The target is prefoldin subunit 6 from Basidiomycota.

Target sequence: MDMASAQKKLATLSNDYQTLQAELQKQVEIRQRLDAQLSENDQVKKEFAKLKPENQVYKLIGPALVKQDQAEAKANVEKRIEFINNEVTRVEDKLKELSKKMEAKRNEIVELQTKAQAQLGPQAGGGQPGPAPTAVST

Starting minibinder: GIIEKKVVLRRNGREIEAEMELERFDDGSRRLRARVRTSGPNPVELSLKGKFLDPDDIFFVVDSNSDDEDEVEEVLSDVAEAIAELLAQ

Predicted structure:
């Protein structure tokens, strides 16, 4: 493989990696938002579990507070928690898929760089400062 | 972060003071609390704890010193717009 072909392929692989990284970041942000929603709904579930029959629950609908049946409010929270947990599972599966694709792409980049460097042999100062994409893992 | 707001409303010949607190935590969750008190010789006092199910679905647990449901609902109606305005900020 000549140098021009290696450089073009490296650019393509690097672009692919950056695309995966952007999608991963998007899924991380979605995961964080789901955590906040789950925390809020779990807190509501705990509060509703402490309600006495005389306690009143209202829902804000536009500029109005509307009285709610306790049993329906509790059931609503349970259904929302279940839905959020299902969404978490889906996002976690997507994160695992993306992580696998990024690892494979990273290995392709490293292999090509190593192969290109070995073919150049005596080339001095050909080292590239950290071109390998750095995942935002920390 | 936390937003604190105090409003005084005048409704039906009385003052209604509402002290409201909206707190946003680092994990993106939120907490809204309000204390409401009417003026006069027999003040109505309400404690509202707001819980978010999603950005547009908010429930309030209301505690009151009054046994008069109609009076409590009237005071809640009077402050509902102020609560909605705080959430819109």
């Amino acid at each position: 493989m000549d140098m021009a072909s290696a450089q073009k392929k490296l650019a393509t692989l690097s672009n692919d990696y950056q695309t995966l990284q952007a999608e991963l970041q998007k899924q991380v942000e979605i995961r964080q938002r789901l955590d906040a929603q789950l925390s809020e709904n779990d807190q509501v579930k705990k509060e509703f579990a402490k309600l006495k029959p005389e306690n009143q629950v209202y829902k804000l609908i536009g500029p109005a507070l509307v009285k709610q049946d306790q049993a329906e409010a509790k059931a609503n929270v349970e259904k929302r928690i279940e839905f959020i947990n299902n969404e978490v599972t889906r996002v976690e599966d997507k994160l695992k898929e993306l992580s696998k694709k990024m690892e494979a792409k990273r290995n392709e980049i490293v292999e090509l760089q190593t192969k290109a460097q070995a073919q150049l042999g005596p080339q001095a100062g050909g080292g590239q400062p950290g071109p390998a994409p750095t995942a935002v893992s920390t | 972060g936390i937003i604190e707001k105090k409003v005084v409303l005048r409704r039906n010949g009385r003052e209604i003071e509402a002290e409201m607190e909206l707190e946003r935590f680092d994990d993106g969750s939120r907490r809204l609390r309000a204390r409401v008190r009417t003026s006069g010789p027999n003040p109505v006092e309400l404690s509202l704890k707001g819980k978010f199910l999603d950005p547009d679905d908010i429930f309030f647990v209301v505690d009151s010193n009054s046994d008069d449901e109609d009076e409590v609902e009237e005071v809640l109606s009077d402050v509902a717009e102020a609560i909605a305005e705080l959430l819109a900020q």

All structures and outcomes here are computed predictions, not measurements.

Problem: The binder receives Asp54Ala in strand 4, Phe60Leu in strand 5 and Leu87Tyr in its helix. Asp54 forms a salt bridge with target Arg80, Phe60 rests on target Leu60 and Leu65, and Leu87 grazes target Leu60. How does this mutant compare with the baseline, the starting design?

Solution: It ranks worse. Tyr87 reaches target Leu60, but the smaller residue at 60 lets go of it, and the salt bridge disappears. The losses probably outweigh the gain.

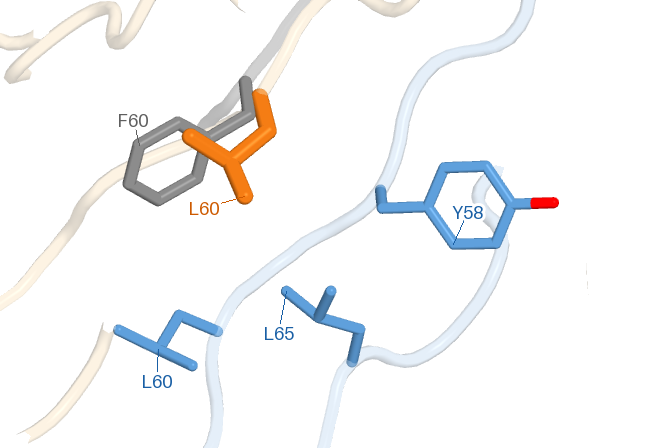
Phe60Leu beside target Tyr58, Leu60 and Leu65, with the old side chain gray, the new one orange and target residues blue. Each close-up shows one of several predicted models, with close polar atoms joined by dashes; some don't hold up in repeat predictions, and the text doesn't count them.

Problem: Binder Ser29, in strand 3, touches target Glu40. Lys51, in strand 4, lies against target Val44 and Glu47, and Phe59, in strand 5, sits among target Phe48, Val57, Lys59, Gln68 and Ala73. What do Ser29Arg, Lys51Tyr and Phe59Tyr do?

Solution: They are predicted to boost binding, and all three enter the baseline. Arg29 still touches target Glu40, Tyr51 adds target Phe48, and Tyr59 hydrogen-bonds to target Asn76 while keeping most of the old packing. Both tyrosines plausibly help, though neither is tested alone.

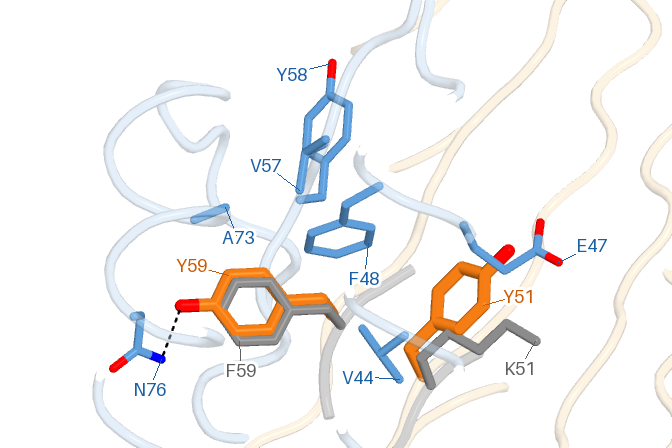
Phe59Tyr and Lys51Tyr with target Val44, Glu47, Phe48 and Asn76.

Problem: Tyr59Phe, Phe60Met and Asp63Glu all fall in strand 5. Tyr59 bonds to target Asn76, Phe60 covers target Leu60 and Leu65, and Asp63 hydrogen-bonds to target Asn55. How does the mutant fare?

Solution: Predicted binding is reduced. Phe59 retains only target Phe48, Met60 trades target Leu60 for Tyr58, and Glu63 merely brushes target Asn55. Lost hydrogen bonds and looser packing are likely causes.

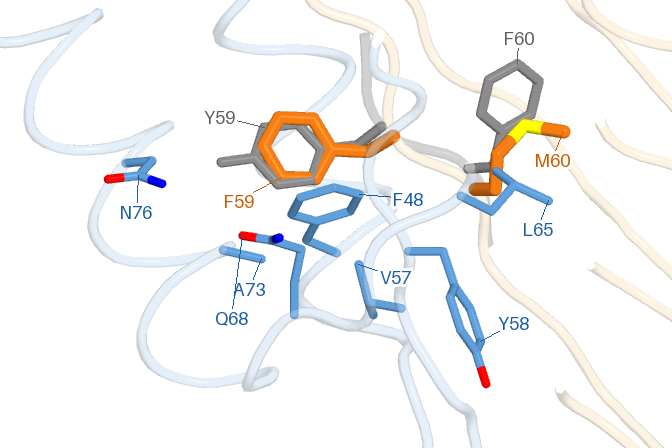
Tyr59Phe and Phe60Met with target Phe48, Tyr58, Leu65 and Asn76.

Problem: Binder Arg30, in strand 3, grazes target Glu40. Leu53, in strand 4, nestles against target Asn41, Val44 and Val77, with a backbone hydrogen bond to that asparagine. Helix residue Glu69 pairs with target Lys67. What follows from Arg30Glu, Leu53Phe and Glu69Lys?

Solution: The mutant is predicted to bind worse. Phe53 keeps the packing and moves the backbone bond to target Arg80, while Lys69 puts a positive charge beside target Lys67. Turning attraction into repulsion probably contributes.

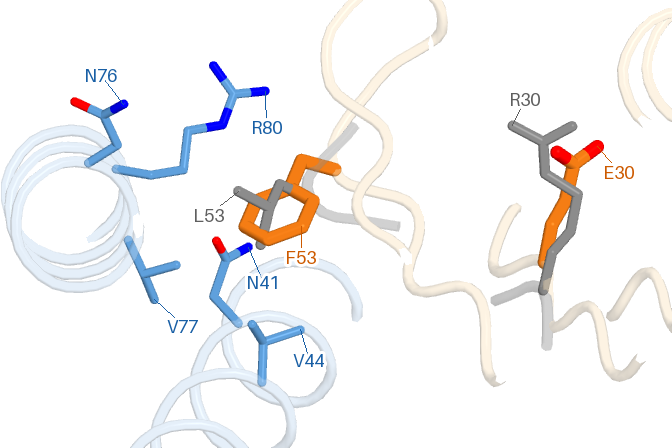
Leu53Phe and Arg30Glu with target Asn41, Val44, Val77 and Arg80.

Problem: Consider Tyr51Phe, Phe52Tyr and Ala80Lys. Tyr51 contacts target Val44, Glu47 and Phe48, its neighbor Phe52 skims target Glu40, and helix residue Ala80 fits against target Ala64 and Leu65. Which way does the prediction move?

Solution: Predicted affinity is lower. Phe51 loses target Phe48, Tyr52 makes only glancing contacts, and Lys80 hardly meets target Pro63 and Leu65. Packing by binder Phe60 and Leu76 also thins, suggesting that a long, charged residue at 80 disturbs this nonpolar patch.

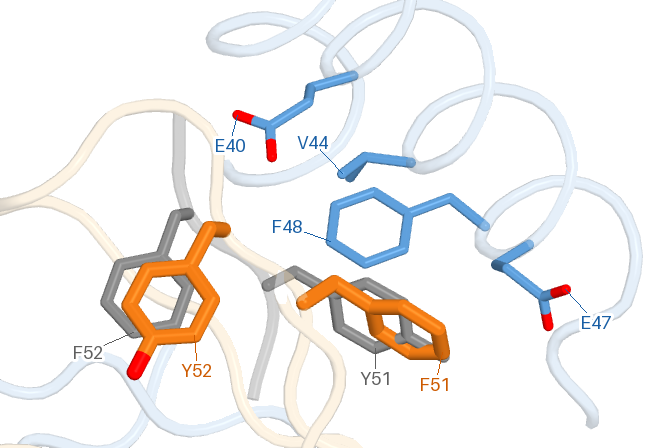
Tyr51Phe and Phe52Tyr with target Glu40, Val44, Glu47 and Phe48.

Problem: Tyr51Phe now comes with Ile58Leu and Phe60Trp. Tyr51 reaches target Phe48, Ile58 in strand 5 pairs backbone to backbone with target Leu60, and Phe60 lies on target Leu60 and Leu65. What is the result?

Solution: This mutant ranks far worse. The backbone pairing survives, but Phe51 again loses target Phe48, and Trp60 shifts from target Leu60 to Tyr58. Binder Ala80 parts from target Ala64 and Leu65, so the bulky tryptophan may be pushing the helix away.

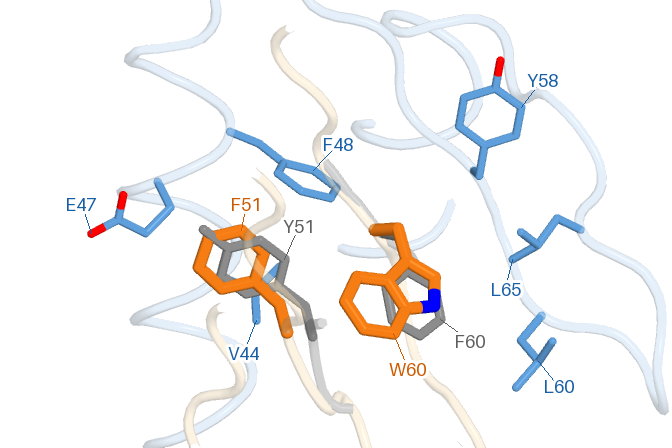
Phe60Trp and Tyr51Phe with target Phe48, Tyr58, Leu60 and Leu65.

Problem: Binder Leu53 meets target Asn41, Val44 and Val77, Ile58 bonds to the backbone of target Leu60, and Asp63 bonds to target Asn55. What happens with Leu53Gln, Ile58Gln and Asp63Thr?

Solution: Together they are predicted to diminish binding. Gln58 keeps the backbone bond, but Gln53 moves to target Glu40 and Thr63 loses the hydrogen bond. Binder Tyr59 also releases target Val57, Ala73 and Asn76, which suggests a less favorable seating of the binder.

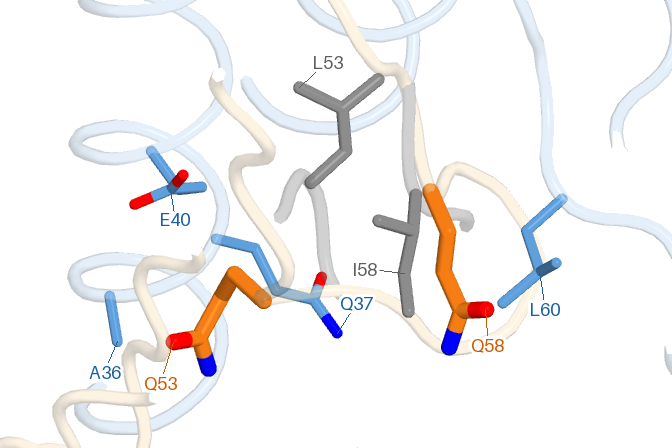
Leu53Gln and Ile58Gln with target Gln37, Glu40 and Leu60, the old binder overlaid on the new pose.

Problem: Arg29 leans on target Glu40, Leu53 on target Asn41, Val44 and Val77, and Asp57, in strand 5, forms a salt bridge with target Lys59. Where does a mutant with Arg29Trp, Leu53Asn and Asp57Ile rank?

Solution: It ranks worse than the baseline. Trp29 adds target Gln43, while Asn53 bonds to target Asn41 and touches Arg80 but leaves both valines. Ile57 touches target Lys59 without balancing its charge. The missing salt bridge and nonpolar packing may share the blame.

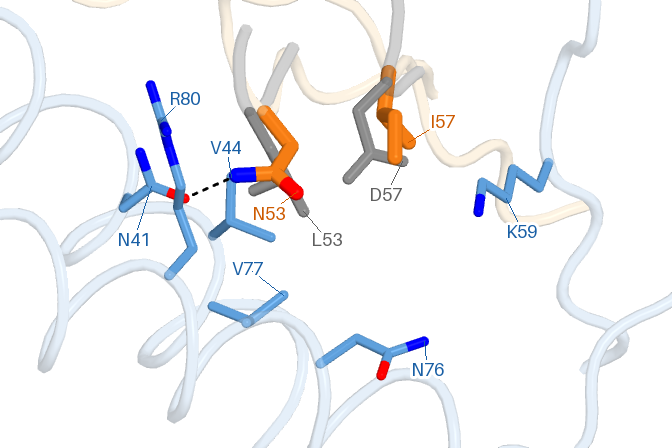
Leu53Asn and Asp57Ile with target Asn41, Val44, Lys59, Val77 and Arg80.

Problem: Take Arg29Val, Asp57Arg and Tyr59Ile. Arg29 touches target Glu40, Asp57 pairs with target Lys59, and Tyr59 spans the target pocket from Phe48 to Asn76. What should we expect?

Solution: Predicted binding is reduced. Val29 keeps its contact, but Arg57 forms no salt bridge and Ile59 reaches only target Phe48. Arginine seems a poor match for the positive target residues Lys59 and Arg80, and isoleucine is probably too short for the pocket.

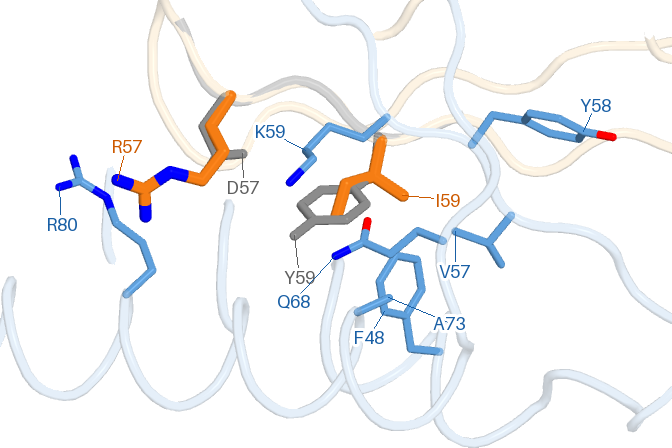
Tyr59Ile and Asp57Arg with target Phe48, Val57, Lys59 and Arg80.

Problem: Binder Tyr59 fills that pocket, Phe60 covers target Leu60 and Leu65, and Glu69 pairs with target Lys67. How do Tyr59Ser, Phe60Tyr and Glu69Val change things?

Solution: Predicted affinity is far lower. Tyr60 keeps both leucines and adds packing against target Tyr58, but Ser59 only skims the pocket and Val69 gives up the salt bridge. The emptied pocket is probably a major cost.

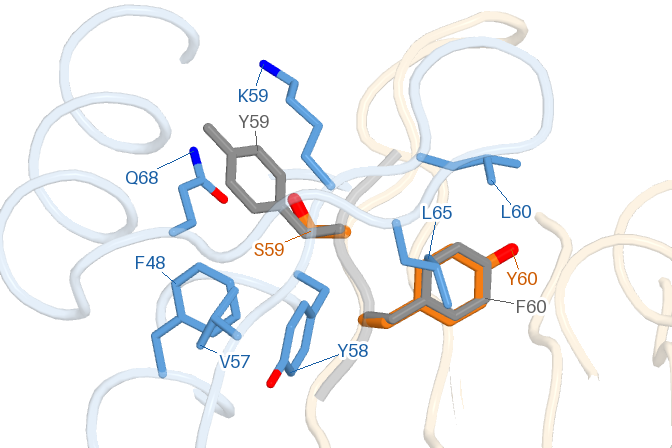
Tyr59Ser and Phe60Tyr with target Phe48, Val57, Tyr58, Leu60 and Leu65.

Problem: Glu69Val is now combined with Leu53Gln and Phe60Gln. Glu69 pairs with target Lys67, Leu53 contacts target Asn41, Val44 and Val77, and Phe60 contacts target Leu60 and Leu65. How does this mutant do?

Solution: It is predicted to bind far worse. Gln53 bonds to target Asn41 and touches Arg80 but leaves the valines, and Gln60 keeps only its backbone bond to target Tyr58. The salt bridge goes, as does Tyr59's bond to target Asn76. These scattered losses likely add up.

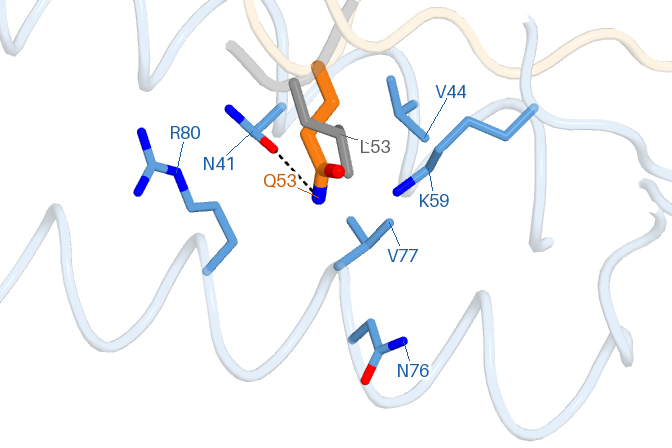
Leu53Gln with target Asn41, Val44, Val77 and Arg80.

Problem: In strand 5, Ile58 and Val62 pair with the backbones of target Leu60 and Gln56, and Val62 also touches target Tyr58. Glu69 bridges to target Lys67. What do Ile58Val, Val62Ala and Glu69Asp bring?

Solution: Predicted binding is about unchanged, and the baseline stays. Ala62 keeps valine's contacts, but Val58 loses the backbone bond and Asp69 has no lasting partner. The contacts do not explain why these losses cost so little.

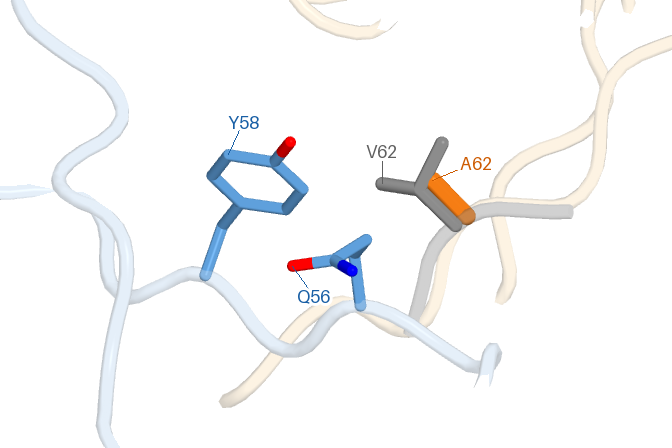
Val62Ala with target Gln56 and Tyr58.

Problem: Binder Leu53 sits against target Asn41, Val44 and Val77, Phe60 against target Leu60 and Leu65, and Val61 against target Phe48 and Leu51. What is the effect of Leu53Asp, Phe60Ile and Val61Leu?

Solution: The mutant ranks about the same and is not kept. The old packing at 53 and 60 goes, along with Tyr59's bond to target Asn76. However, Asp53 forms a salt bridge with target Lys59 and backbone bonds to target Asn41 and Arg80, and Leu61 adds target Glu47. These gains may offset the losses.

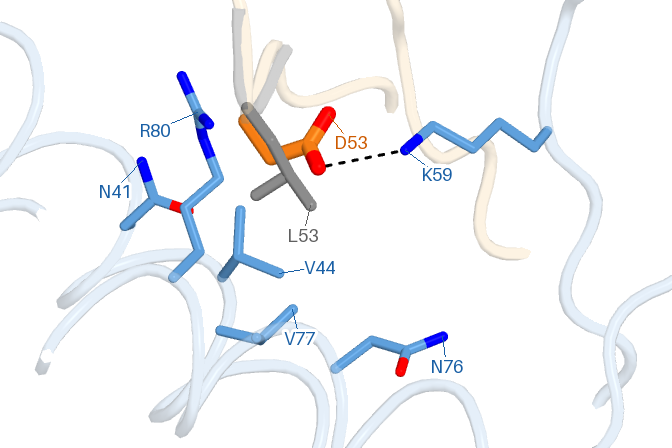
Leu53Asp with target Asn41, Lys59 and Arg80.

Problem: Arg29 touches target Glu40, Arg30 grazes it, and helix residue Leu76 rests on target Tyr58 and Leu65. How does the binder respond to Arg29Lys, Arg30Leu and Leu76Pro?

Solution: Its predicted affinity is lower. Lys29 turns to target Gln43, Leu30 remains marginal, and Pro76 makes no lasting contact. Binder Asp63 and Glu69 lose their bonds to target Asn55 and Lys67. Proline cannot donate a backbone hydrogen bond, so it probably distorts the helix.

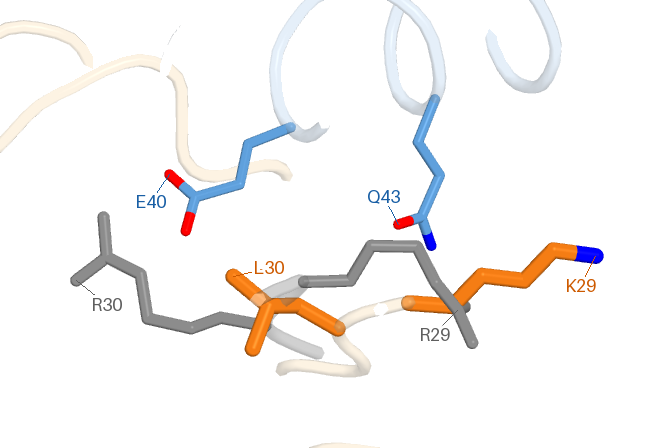
Arg29Lys and Arg30Leu with target Glu40 and Gln43, the old binder overlaid on the new pose.

Problem: Arg30 lies just within reach of target Glu40, Gly50 in strand 4 has no stable target partner, and Leu76 contacts target Tyr58 and Leu65. What about Arg30Gln, Gly50Ala and Leu76Ala?

Solution: Predicted binding is improved, and this mutant becomes the baseline. Gln30 and Ala50 make no stable target contact, and Ala76 only brushes the old partners. Elsewhere on the helix, Glu69 and Val72 now meet target Gln56, and Glu73 meets target Lys67 while losing its hydrogen bond to target Tyr58. The smaller Ala76 may let the helix settle, and Ala50 may stiffen its strand, but their effects cannot be separated.

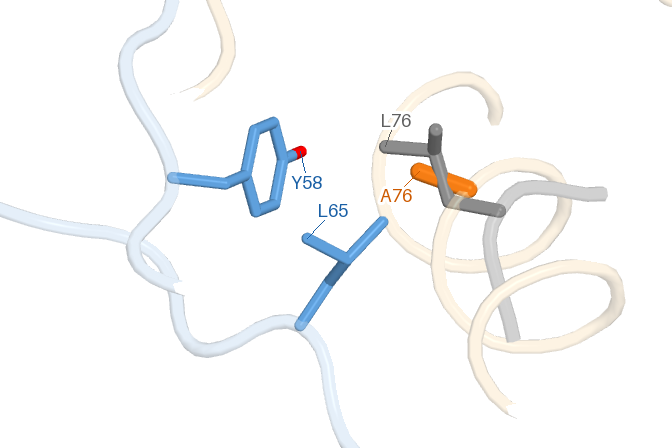
Leu76Ala with target Tyr58 and Leu65.

Problem: Helix residue Glu81 now shares a backbone hydrogen bond with target Pro63, whereas Ala18 in strand 2 and Leu86 in the helix lack stable target contacts. How do Ala18Val, Glu81Arg and Leu86Ile fare?

Solution: They are predicted to diminish binding. Val18 and Ile86 stay out of the interface, Arg81 loses the backbone bond, and binder Glu69 and Val72 leave target Gln56. A shifted helix could account for this, whether caused by the charge reversal or by altered packing within the binder.

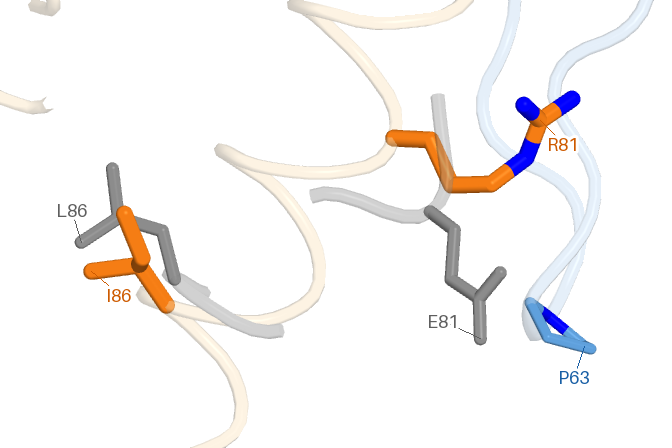
Glu81Arg and Leu86Ile with target Pro63.

Problem: Binder Tyr59 occupies its pocket and bonds to target Asn76, Phe60 covers target Leu60 and Leu65, and Ala76 skims target Tyr58 and Leu65. What comes of Tyr59Phe, Phe60Met and Ala76Ser?

Solution: The mutant ranks worse. Phe59 loses target Asn76 and Val57, Met60 loses target Leu60, and Ser76 hardly reaches target Leu65. The same pair at 59 and 60 also appears in an earlier mutant that ranks worse, which points toward those mutations without separating them.

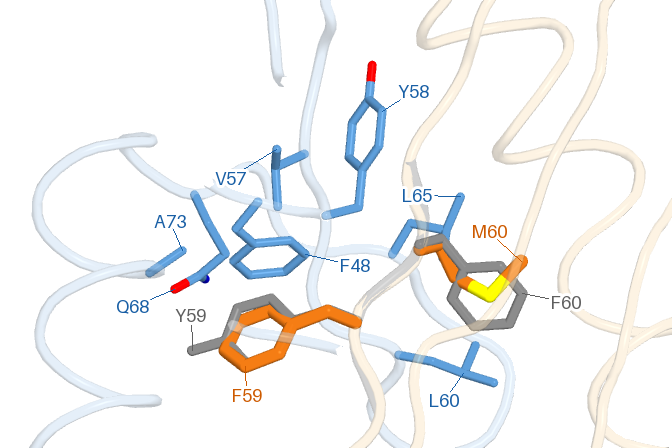
Tyr59Phe and Phe60Met with target Phe48, Val57, Leu60 and Leu65.

The best design carries Ser29Arg, Arg30Gln, Gly50Ala, Lys51Tyr, Phe59Tyr and Leu76Ala. It ranks far better than the start, and its interface is predicted with confidence.

Its sequence: GIIEKKVVLRRNGREIEAEMELERFDDGRQRLRARVRTSGPNPVELSLKAYFLDPDDIYFVVDSNSDDEDEVEEVASDVAEAIAELLAQ

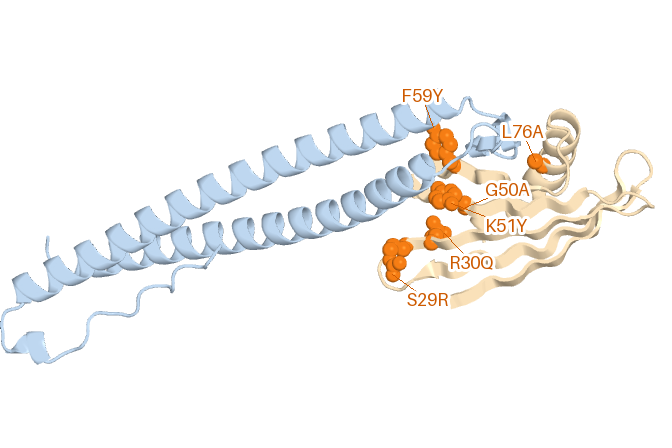
The whole final complex, with the target pale blue, the binder pale orange and side chains that differ from the start as orange spheres.

The predictions favor a binder whose strand 5 extends the target's sheet, pairing the backbones of positions 58, 60 and 62 with target Leu60, Tyr58 and Gln56. Around that pairing they favor aromatic side chains: tyrosine at 59 to fill the pocket and reach target Asn76, tyrosine at 51 against target Phe48, and phenylalanine at 60 over target Leu60 and Leu65. Leucine at 53 suits target Val44 and Val77, although aspartate there is tolerated alongside Ile60 and Leu61.

They also favor acidic residues at 54, 57 and 69, facing target Arg80, Lys59 and Lys67, though the last of these salt bridges can be lost at little apparent cost. Alanines at 76 and 80 suit the helix where it passes target Leu65. As the mutations come in groups, the warnings are inferences: the predictions disfavor positive charge at 57 or 69, a small residue at 59, tryptophan or glutamine at 60, lysine at 80 and proline within the helix.